A protein surface that offers a β-strand beside a patch of hydrocarbon poses two chemical problems at once. The strand's amides and carbonyls need precisely placed hydrogen-bond partners, while the nonpolar side chains need a complementary shape to shield them from water. Such a site occurs on an Lrp/AsnC family transcriptional regulator from Thiothrix sp., the target here of a 91-residue minibinder. All structures and effects on binding described are computed, not measured.

The target sequence, possibly a single domain of the protein: MKQARLDATDIRILRIMQSSPELNIHEIGERVGLSHTPCWRRLRRLRDSGVVCGRVWLLDPEQVGLDVTIFVSVRLKSHTSELLESFEQATLDIPEILQCYSMSGEFDYLLRVVVASEIKRTTCLPI

The starting binder: MSDEWKVKFESERFVVDEDGNEIEYPSHIISNPDGDDEAQVELPVIRRTSSSRKVKLATVELDDDDKQRMRFYSAKAVEIILRLLIKVFEQ

Folding the sequences together gives this model.
């Protein structure tokens, strides 16, 4: 298998692409001391060799109407069986708490909690 | 003397995820007014549980408003846990 060989300028270009993805070829070149054409040739080689294998958009789940899951660790001061049973029963009455896991170690429980997004999801949900 | 339930920040620890982001784990003590009943509650400030698997090579850095929103969801989770603990301890 042939491995792409990266020089120091290639590494600098890749770091800029990761930290400042909005920059165009000219702006990248300015930061690494290349004019447009030699910078473009390096960028194309990095893509063609597979070193740059893709890009993704990072979405804000709130703005696209997805709920957010948060895991909460809880330690109770007291550990009587009455209190532990009461805790477990009470989790069933709170609809945002989807699951309650009993733990060994530093914490007593791990709770799976769903917090609703504030953005309306009317276009994606049933009426 | 306070007759109110207390939420007190206790500590914070950090974990660095595989993308280099610091994930904060604030810890709070929640207690009733008398202090007889209390619980320690630890939550991550989570950016996105499922979307973190989709971030590969291209980096879109979150601004300060996005970081505040993630902390807002943690505060909402604390409110839910407070409702739970009031129900548990006031029985």
């Amino acid at each position: 298998m042939k491995q792409a060989r990266l020089d120091a300028t290639d590494i600098r270009i890749l770091r800029i692409m990761q930290s400042s993805p909005e920059l165009n070829i000219h702006e990248i070149g300015e930061r690494v001391g290349l004019s447009h054409t030699p910078c473009w040739r390096r960028l194309r080689r990095l893509r063609d060799s597979g070193v740059v294998c893709g890009r993704v958009w990072l979405l804000d789940p709130e703005q696209v109407g997805l709920d957010v899951t948060i895991f909460v660790s809880v330690r109770l001061k007291s550990h009587t069986s009455e209190l532990l049973e009461s805790f477990e029963q009470a989790t069933l009455d709170i609809p945002e708490i989807l699951q309650c896991y009993s733990m060994s170690g530093e914490f007593d429980y791990l709770l799976r909690v769903v917090v609703a997004s504030e953005i309306k999801r009317t276009t994606c949900l049933p009426i | 003397m306070s007759d109110e339930w207390k939420v007190k920040f206790e500590s914070e620890r950090f974990v660095v995820d595989e993308d280099g982001n610091e994930i904060e784990y604030p810890s709070h003590i929640i207690s009733n007014p008398d202090g007889d009943d209390e619980a320690q509650v630890e939550l991550p400030v989570i950016r996105r549980t499922s979307s973190s698997r989709k971030v590969k090579l291209a980096t879109v850095e979150l601004d300060d408003d996005d970081k505040q929103r993630m902390r807002f969801y943690s505060a909402k989770a604390v409110e839910i846990i407070l409702r739970l603990l009031i129900k548990v301890f006031e029985q």

The binder's third strand initially forms backbone hydrogen bonds with target Ser73, Arg75 and Lys77, and its helix covers the neighboring nonpolar patch. Each trial makes its changes in the best binder so far, called the parent sequence.

Trial 1 changes Val41 to Leu and Pro44 to Leu in the strand, and Gln91 to Asn at the chain's end. The predicted interaction with the target benefits. Where valine only grazes the target, Leu41 nestles against its Val72 and Val74. Leu44 gains a backbone hydrogen bond to target Phe71, and the pairing continues from binder Ile46 to target Thr69. Proline has no amide hydrogen, so its removal plausibly lets the sheet extend, although the changes are not tested separately. Residue 91 makes no lasting contact in either form. Despite some losses, including the salt bridge from binder Arg69 to target Glu62, this variant becomes the parent sequence.

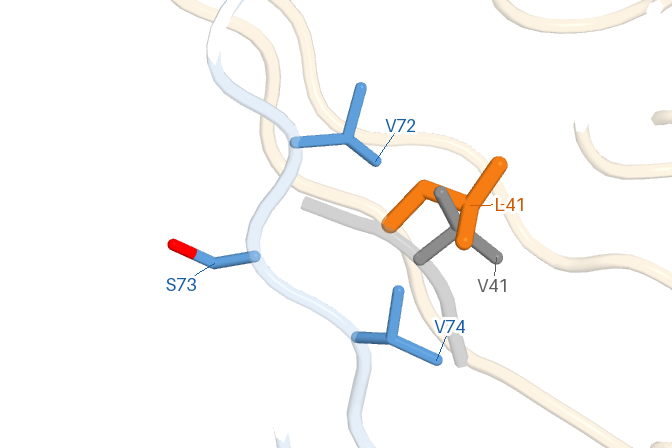
Val41 to Leu beside target Val72, Ser73 and Val74, with the old binder laid onto the new pose, the old side chain gray, the new one orange and the target blue. Here and below, any dashes link polar atoms that lie close in one sampled model; the text counts only contacts that most of the models share.

Trial 2 changes Lys76 to Leu, Ile81 to Asp and Leu84 to Phe, all in the helix. The variant shows greatly reduced predicted binding and no reliable placement on the target. In the parent, Ile81 touches target Val72, and Leu84 sits among target Phe87, Ala90, Thr91, Ile94 and Ile97. Burying a carboxylate or crowding that pocket with a ring could each be costly.

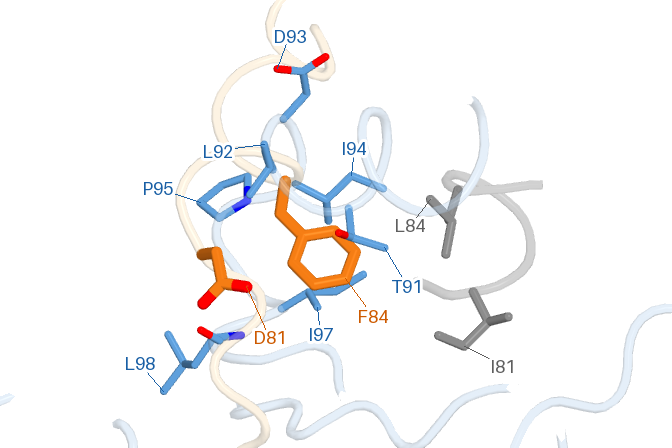
Leu84 to Phe and Ile81 to Asp, overlaid on the parent's pose, with target residues including Thr91, Ile94 and Ile97.

Trial 3 changes Glu38 to Gln, Leu41 to Gly and Arg47 to Glu along the strand. In predicted binding, this is a long step backward, with no dependable pose. Glu38 bonds to target Lys77 through its backbone, and Arg47 has no steady partner in this parent. Gly41 is the readiest suspect, since it removes the side chain covering target Val72 and Val74 and makes the strand more flexible.

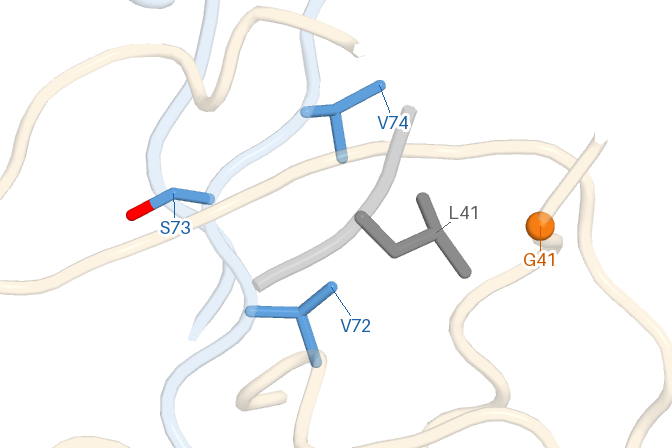
Leu41 to Gly, overlaid on the parent's pose, with target Val72, Ser73 and Val74.

Trial 4 changes Leu41 to Ala and Val45 to Pro in the strand, and Lys87 to Arg in the helix. These changes sharply lower the modelled affinity and leave the binder's position uncertain. Alanine probably cannot fill leucine's place, and proline puts a poor sheet former where Val45 meets target Ile70. Arginine retains the charge with which Lys87 pairs with target Asp93.

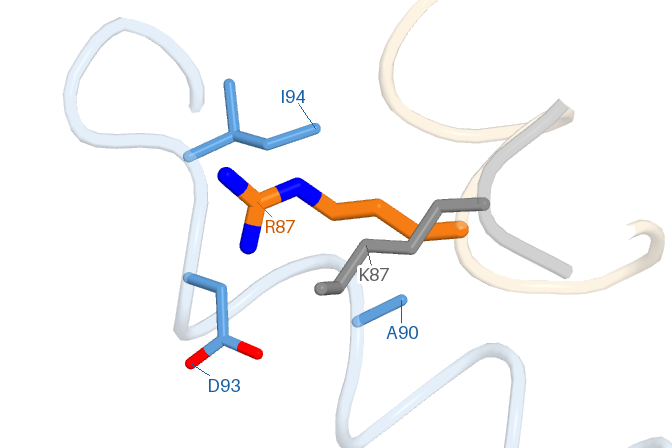
Lys87 to Arg with target Ala90, Asp93 and Ile94.

Trial 5 changes Leu41 to Phe and Glu42 to Leu in the strand, and Val55 to Tyr in a loop. The combination is predicted to weaken binding. Phe41 still contacts target Val72 and Val74, Leu42 still engages target Ser73 and Phe107, and Tyr55 only brushes the surface. Binder Arg13 now lies near target Arg75, so repulsion may contribute, but the preserved contacts say little about the loss.

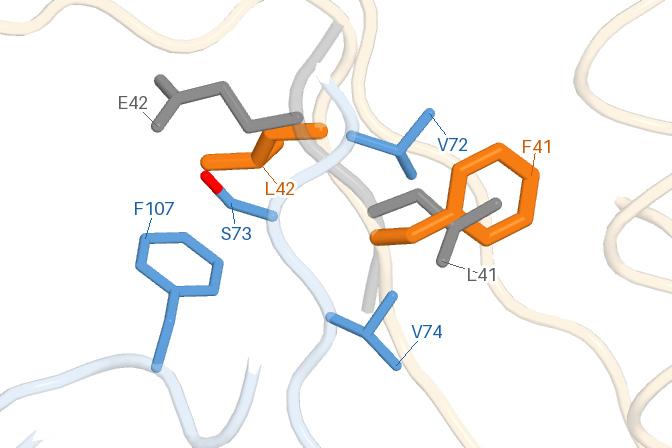
Glu42 to Leu and Leu41 to Phe with target Val72, Ser73, Val74 and Phe107.

Trial 6 changes Ser51 to Pro in a loop, and Phe72 to Glu and Lys87 to Arg in the helix. The variant is expected to surpass the parent sequence in binding by a wide margin. Arg87 keeps the salt bridge to target Asp93 and trades contact with target Ala90 for Ile94. Pro51 and Glu72 have no steady partners, though they may stiffen the loop and replace a little-used ring with a soluble group. Elsewhere, binder Arg47 now pairs with target Asp67 and rests against Val68. No single change can claim the gain, but the return of Arg87 suggests that it was not the trouble in trial 4. All three changes are carried forward in the new parent sequence.

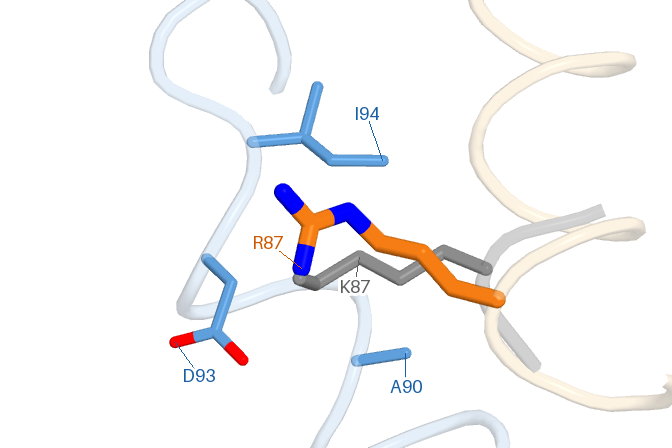
Lys87 to Arg beside target Ala90, Asp93 and Ile94.

Trial 7 changes Leu43 to Met in the strand, and Val78 to Ala and Ile81 to Met in the helix. The modelled interaction suffers badly. Both methionines retain contact with target Val72, and they reach its Ile70 and Leu111 respectively, while position 78 stays clear of the target. The salt bridge from binder Arg47 disappears. Flexible chains may touch more residues yet fit less snugly than branched ones.

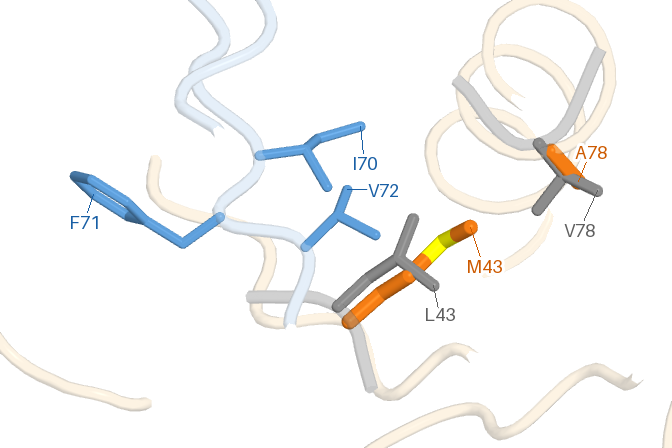
Leu43 to Met and Val78 to Ala with target Ile70, Phe71 and Val72.

Trial 8 changes Glu42 to Gln in the strand, and Glu79 to Leu and Phe89 to Tyr in the helix. The variant shows much poorer predicted binding. Gln42 and Tyr89 keep their predecessors' partners, and position 79 has none before or after. Binder Glu38, Leu44 and Arg47 lose packing contacts, which suggests a looser strand, but the local contacts do not reveal why.

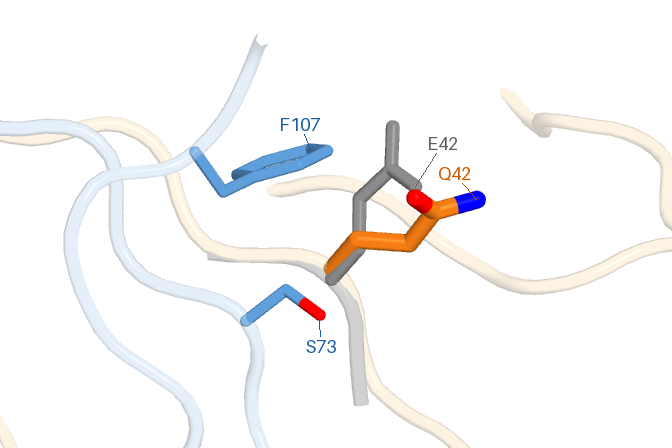
Glu42 to Gln with target Ser73 and Phe107.

Trial 9 changes Leu44 to Ile and Ile46 to His in the strand, and Leu85 to Tyr in the helix. For computed binding, this is a major setback, and no convincing complex emerges. In the parent, Leu44 and Ile46 pair with the backbone of target Phe71 and Thr69, and Leu85 lies against target Phe87. The replacements can still form backbone bonds, so altered side-chain shape is a likelier cause.

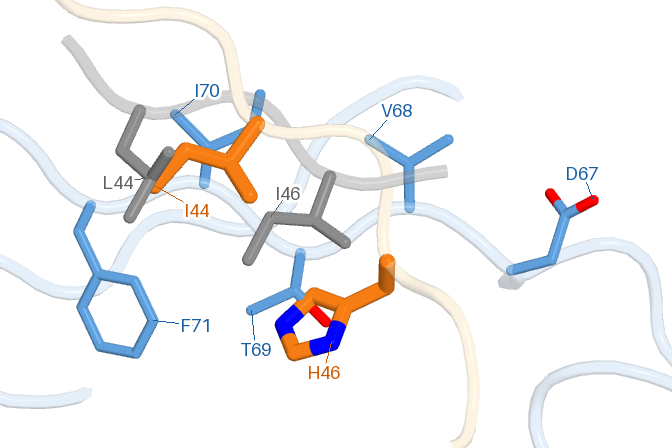
Leu44 to Ile and Ile46 to His, overlaid on the parent's pose, with target Asp67 through Phe71.

Trial 10 changes Glu38 to Tyr and Gln40 to Ile in the strand, and Ala77 to Leu in the helix. Predicted affinity falls steeply, with no trustworthy pose. Polar residues beside target Lys77 and Arg75 give way to greasier ones, and isoleucine cannot supply the extra hydrogen bond that Gln40 makes to Arg75. Leucine may also be too large where Ala77 meets target Ile70.

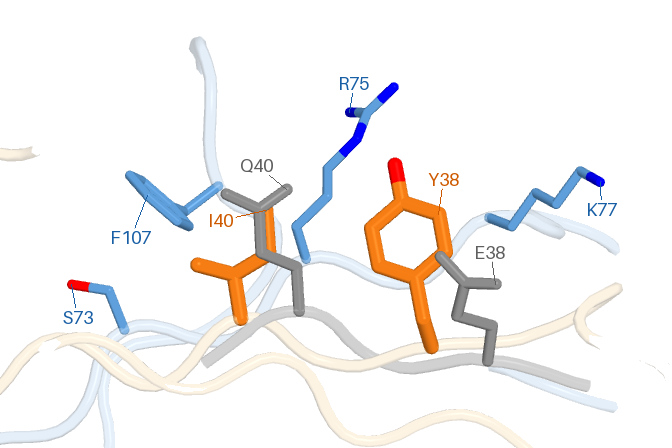
Gln40 to Ile and Glu38 to Tyr with target Ser73, Arg75, Lys77 and Phe107.

Trial 11 changes Ala77 to Val, Arg87 to Ala and Phe89 to Leu in the helix. Together they are predicted to weaken binding greatly. Val77 adds target Val113 to its contact with Ile70, and Leu89 still meets target Leu83, but Ala87 gives up both target Asp93 and Ile94. Binder Ile80 also shifts from target Ile97 to Ile94. The lost salt bridge and a nudged helix are both plausible costs.

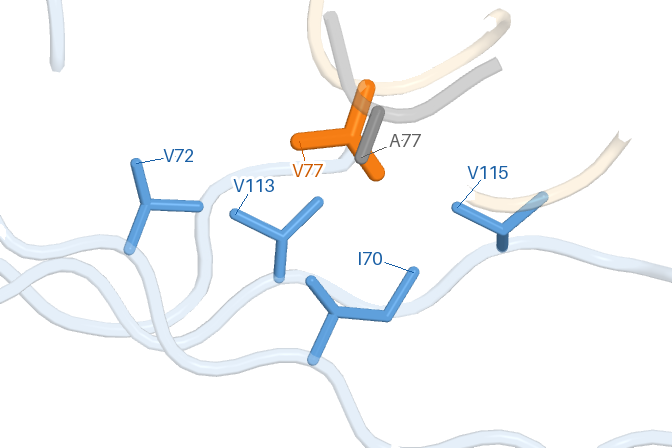
Ala77 to Val with target Ile70, Val72, Val113 and Val115.

Trial 12 changes Leu41 to Lys and Glu42 to Asp in the strand, and Arg48 to Lys just beyond it. The variant is expected to bind far less well than the parent sequence, and its placement is unresolved. Lysine brings a charge to the site between target Val72 and Val74, probably a heavy penalty. The other changes conserve charge but shorten the reach toward target Phe107 and Glu62, the latter being Arg48's salt-bridge partner.

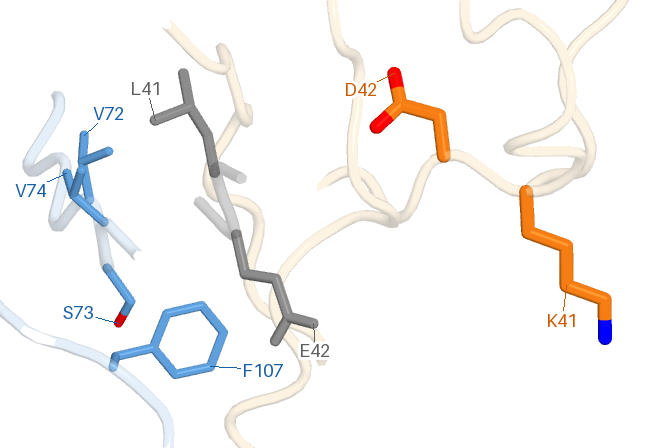
Glu42 to Asp and Leu41 to Lys, overlaid on the parent's pose, with target Val72, Ser73, Val74 and Phe107.

Trial 13 changes Glu42 to His, Arg47 to Met and Arg48 to Ile, in and just after the strand. The computed interaction deteriorates markedly. His42 preserves the old contacts, and Ile48 keeps the backbone bond to target Asp67. However, the salt bridges to target Asp67 and Glu62 both vanish, and packing thins along the strand. This acidic end of the site appears to favor cations.

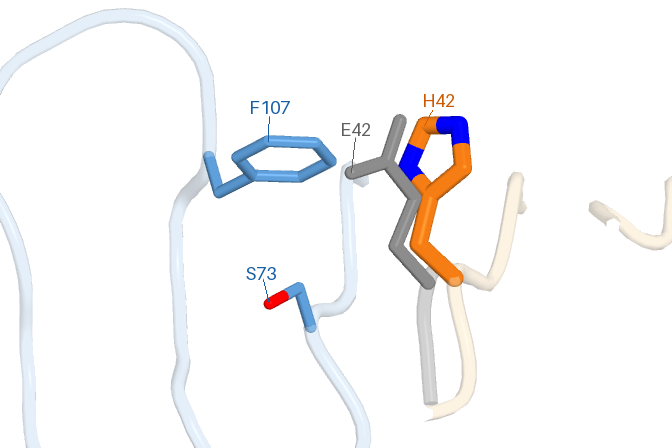
Glu42 to His with target Ser73 and Phe107.

Trial 14 changes Ser50 to Asp in a loop, and Tyr73 to Leu and Ile80 to Arg in the helix. The variant shows severely reduced modelled binding and has no well-defined pose. In the parent, Ile80 lies against target Glu96, Ile97 and Val113, a mostly nonpolar setting that probably suits arginine poorly. Tyr73's ring also leaves target Val68, and Asp50 may repel target Glu62.

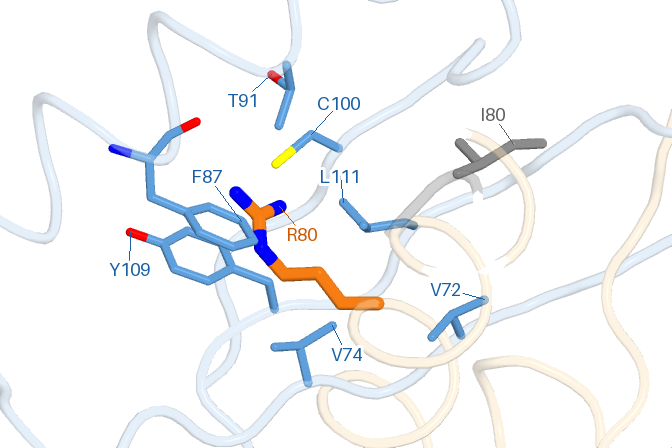
Ile80 to Arg, overlaid on the parent's pose, with target residues including Val72, Val74, Phe87 and Leu111.

Trial 15 changes Thr49 to Ser in a loop, and Tyr73 to Arg and Arg87 to Gln in the helix. In predicted binding, this ranks far below the parent sequence. Position 49 remains without a partner, Arg73 loses target Val68, and Gln87 offers target Asp93 a hydrogen bond in place of a salt bridge. Binder Arg48 finds target Asp60, but Arg47 loses its hold on target Asp67 and Val68. The new polar contacts apparently cannot repay these losses.

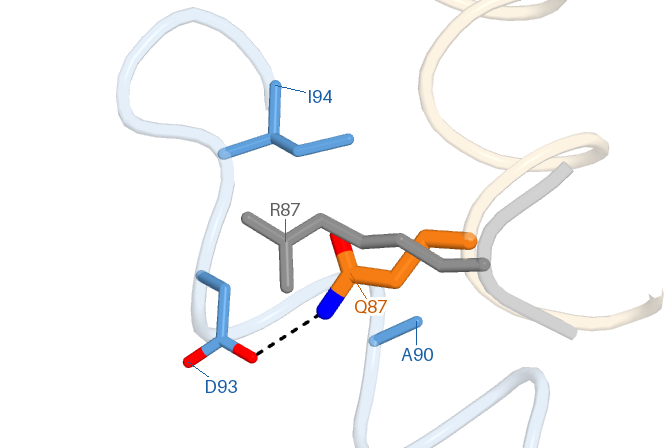
Arg87 to Gln with target Ala90, Asp93 and Ile94.

Trial 16 changes Leu41 to Gly in the strand, and Tyr73 to Ile and Ile80 to Tyr in the helix. The changes lower predicted affinity drastically, leaving no credible pose. Glycine again uncovers target Val72 and Val74, isoleucine may fall short of target Val68, and tyrosine may crowd target Ile97 and Val113. Any of these could account for the result.

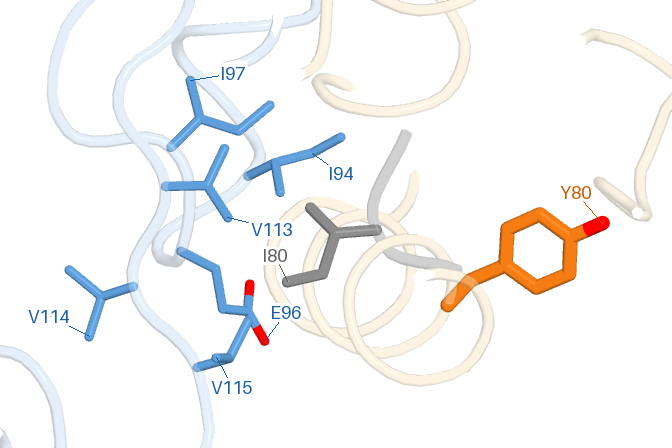
Ile80 to Tyr, overlaid on the parent's pose, with target residues including Ile94, Glu96, Ile97 and Val113.

The best design is therefore the variant from trial 6, which combines Leu41, Leu44, Pro51, Glu72, Arg87 and Asn91. Its interface is modelled with confidence, and it is predicted to bind far better than the starting binder.

Its sequence: MSDEWKVKFESERFVVDEDGNEIEYPSHIISNPDGDDEAQLELLVIRRTSPSRKVKLATVELDDDDKQRMREYSAKAVEIILRLLIRVFEN

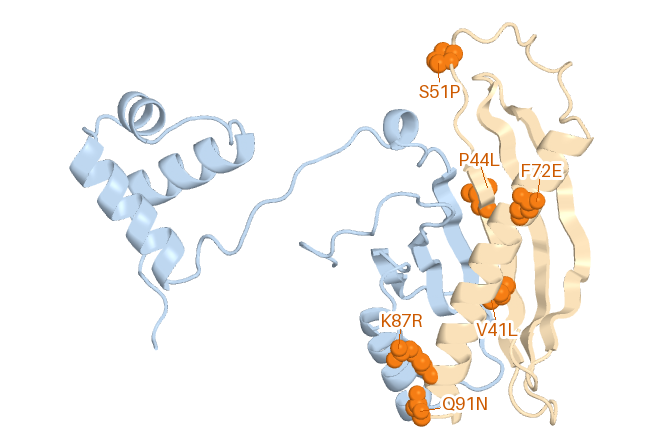
The final complex, with the target pale blue, the binder pale orange and the side chains that differ from the start as orange spheres.

The predictions favor a binder whose strand, from residue 38 to 48, pairs continuously with the target backbone from Lys77 to Asp67. They favor leucine at binder positions 41, 43 and 44 and valine at 45, covering target Ile70 through Val74. On the helix, they favor Tyr73 against target Val68, a small Ala77 against target Ile70, and branched aliphatic residues at 80, 81, 84, 85 and 88 over the nonpolar patch. Around the rim, polar partners complete the fit: binder Glu38 and Gln40 beside target Lys77 and Arg75, and arginines at 47, 48, 83 and 87 facing target Asp67, Glu62, Glu96 and Asp93 respectively.

Because the changes come in groups, these preferences remain inferences. They argue against proline or glycine within the paired strand, charges or larger rings in the nonpolar core, and neutral replacements for the arginines at the acidic rim.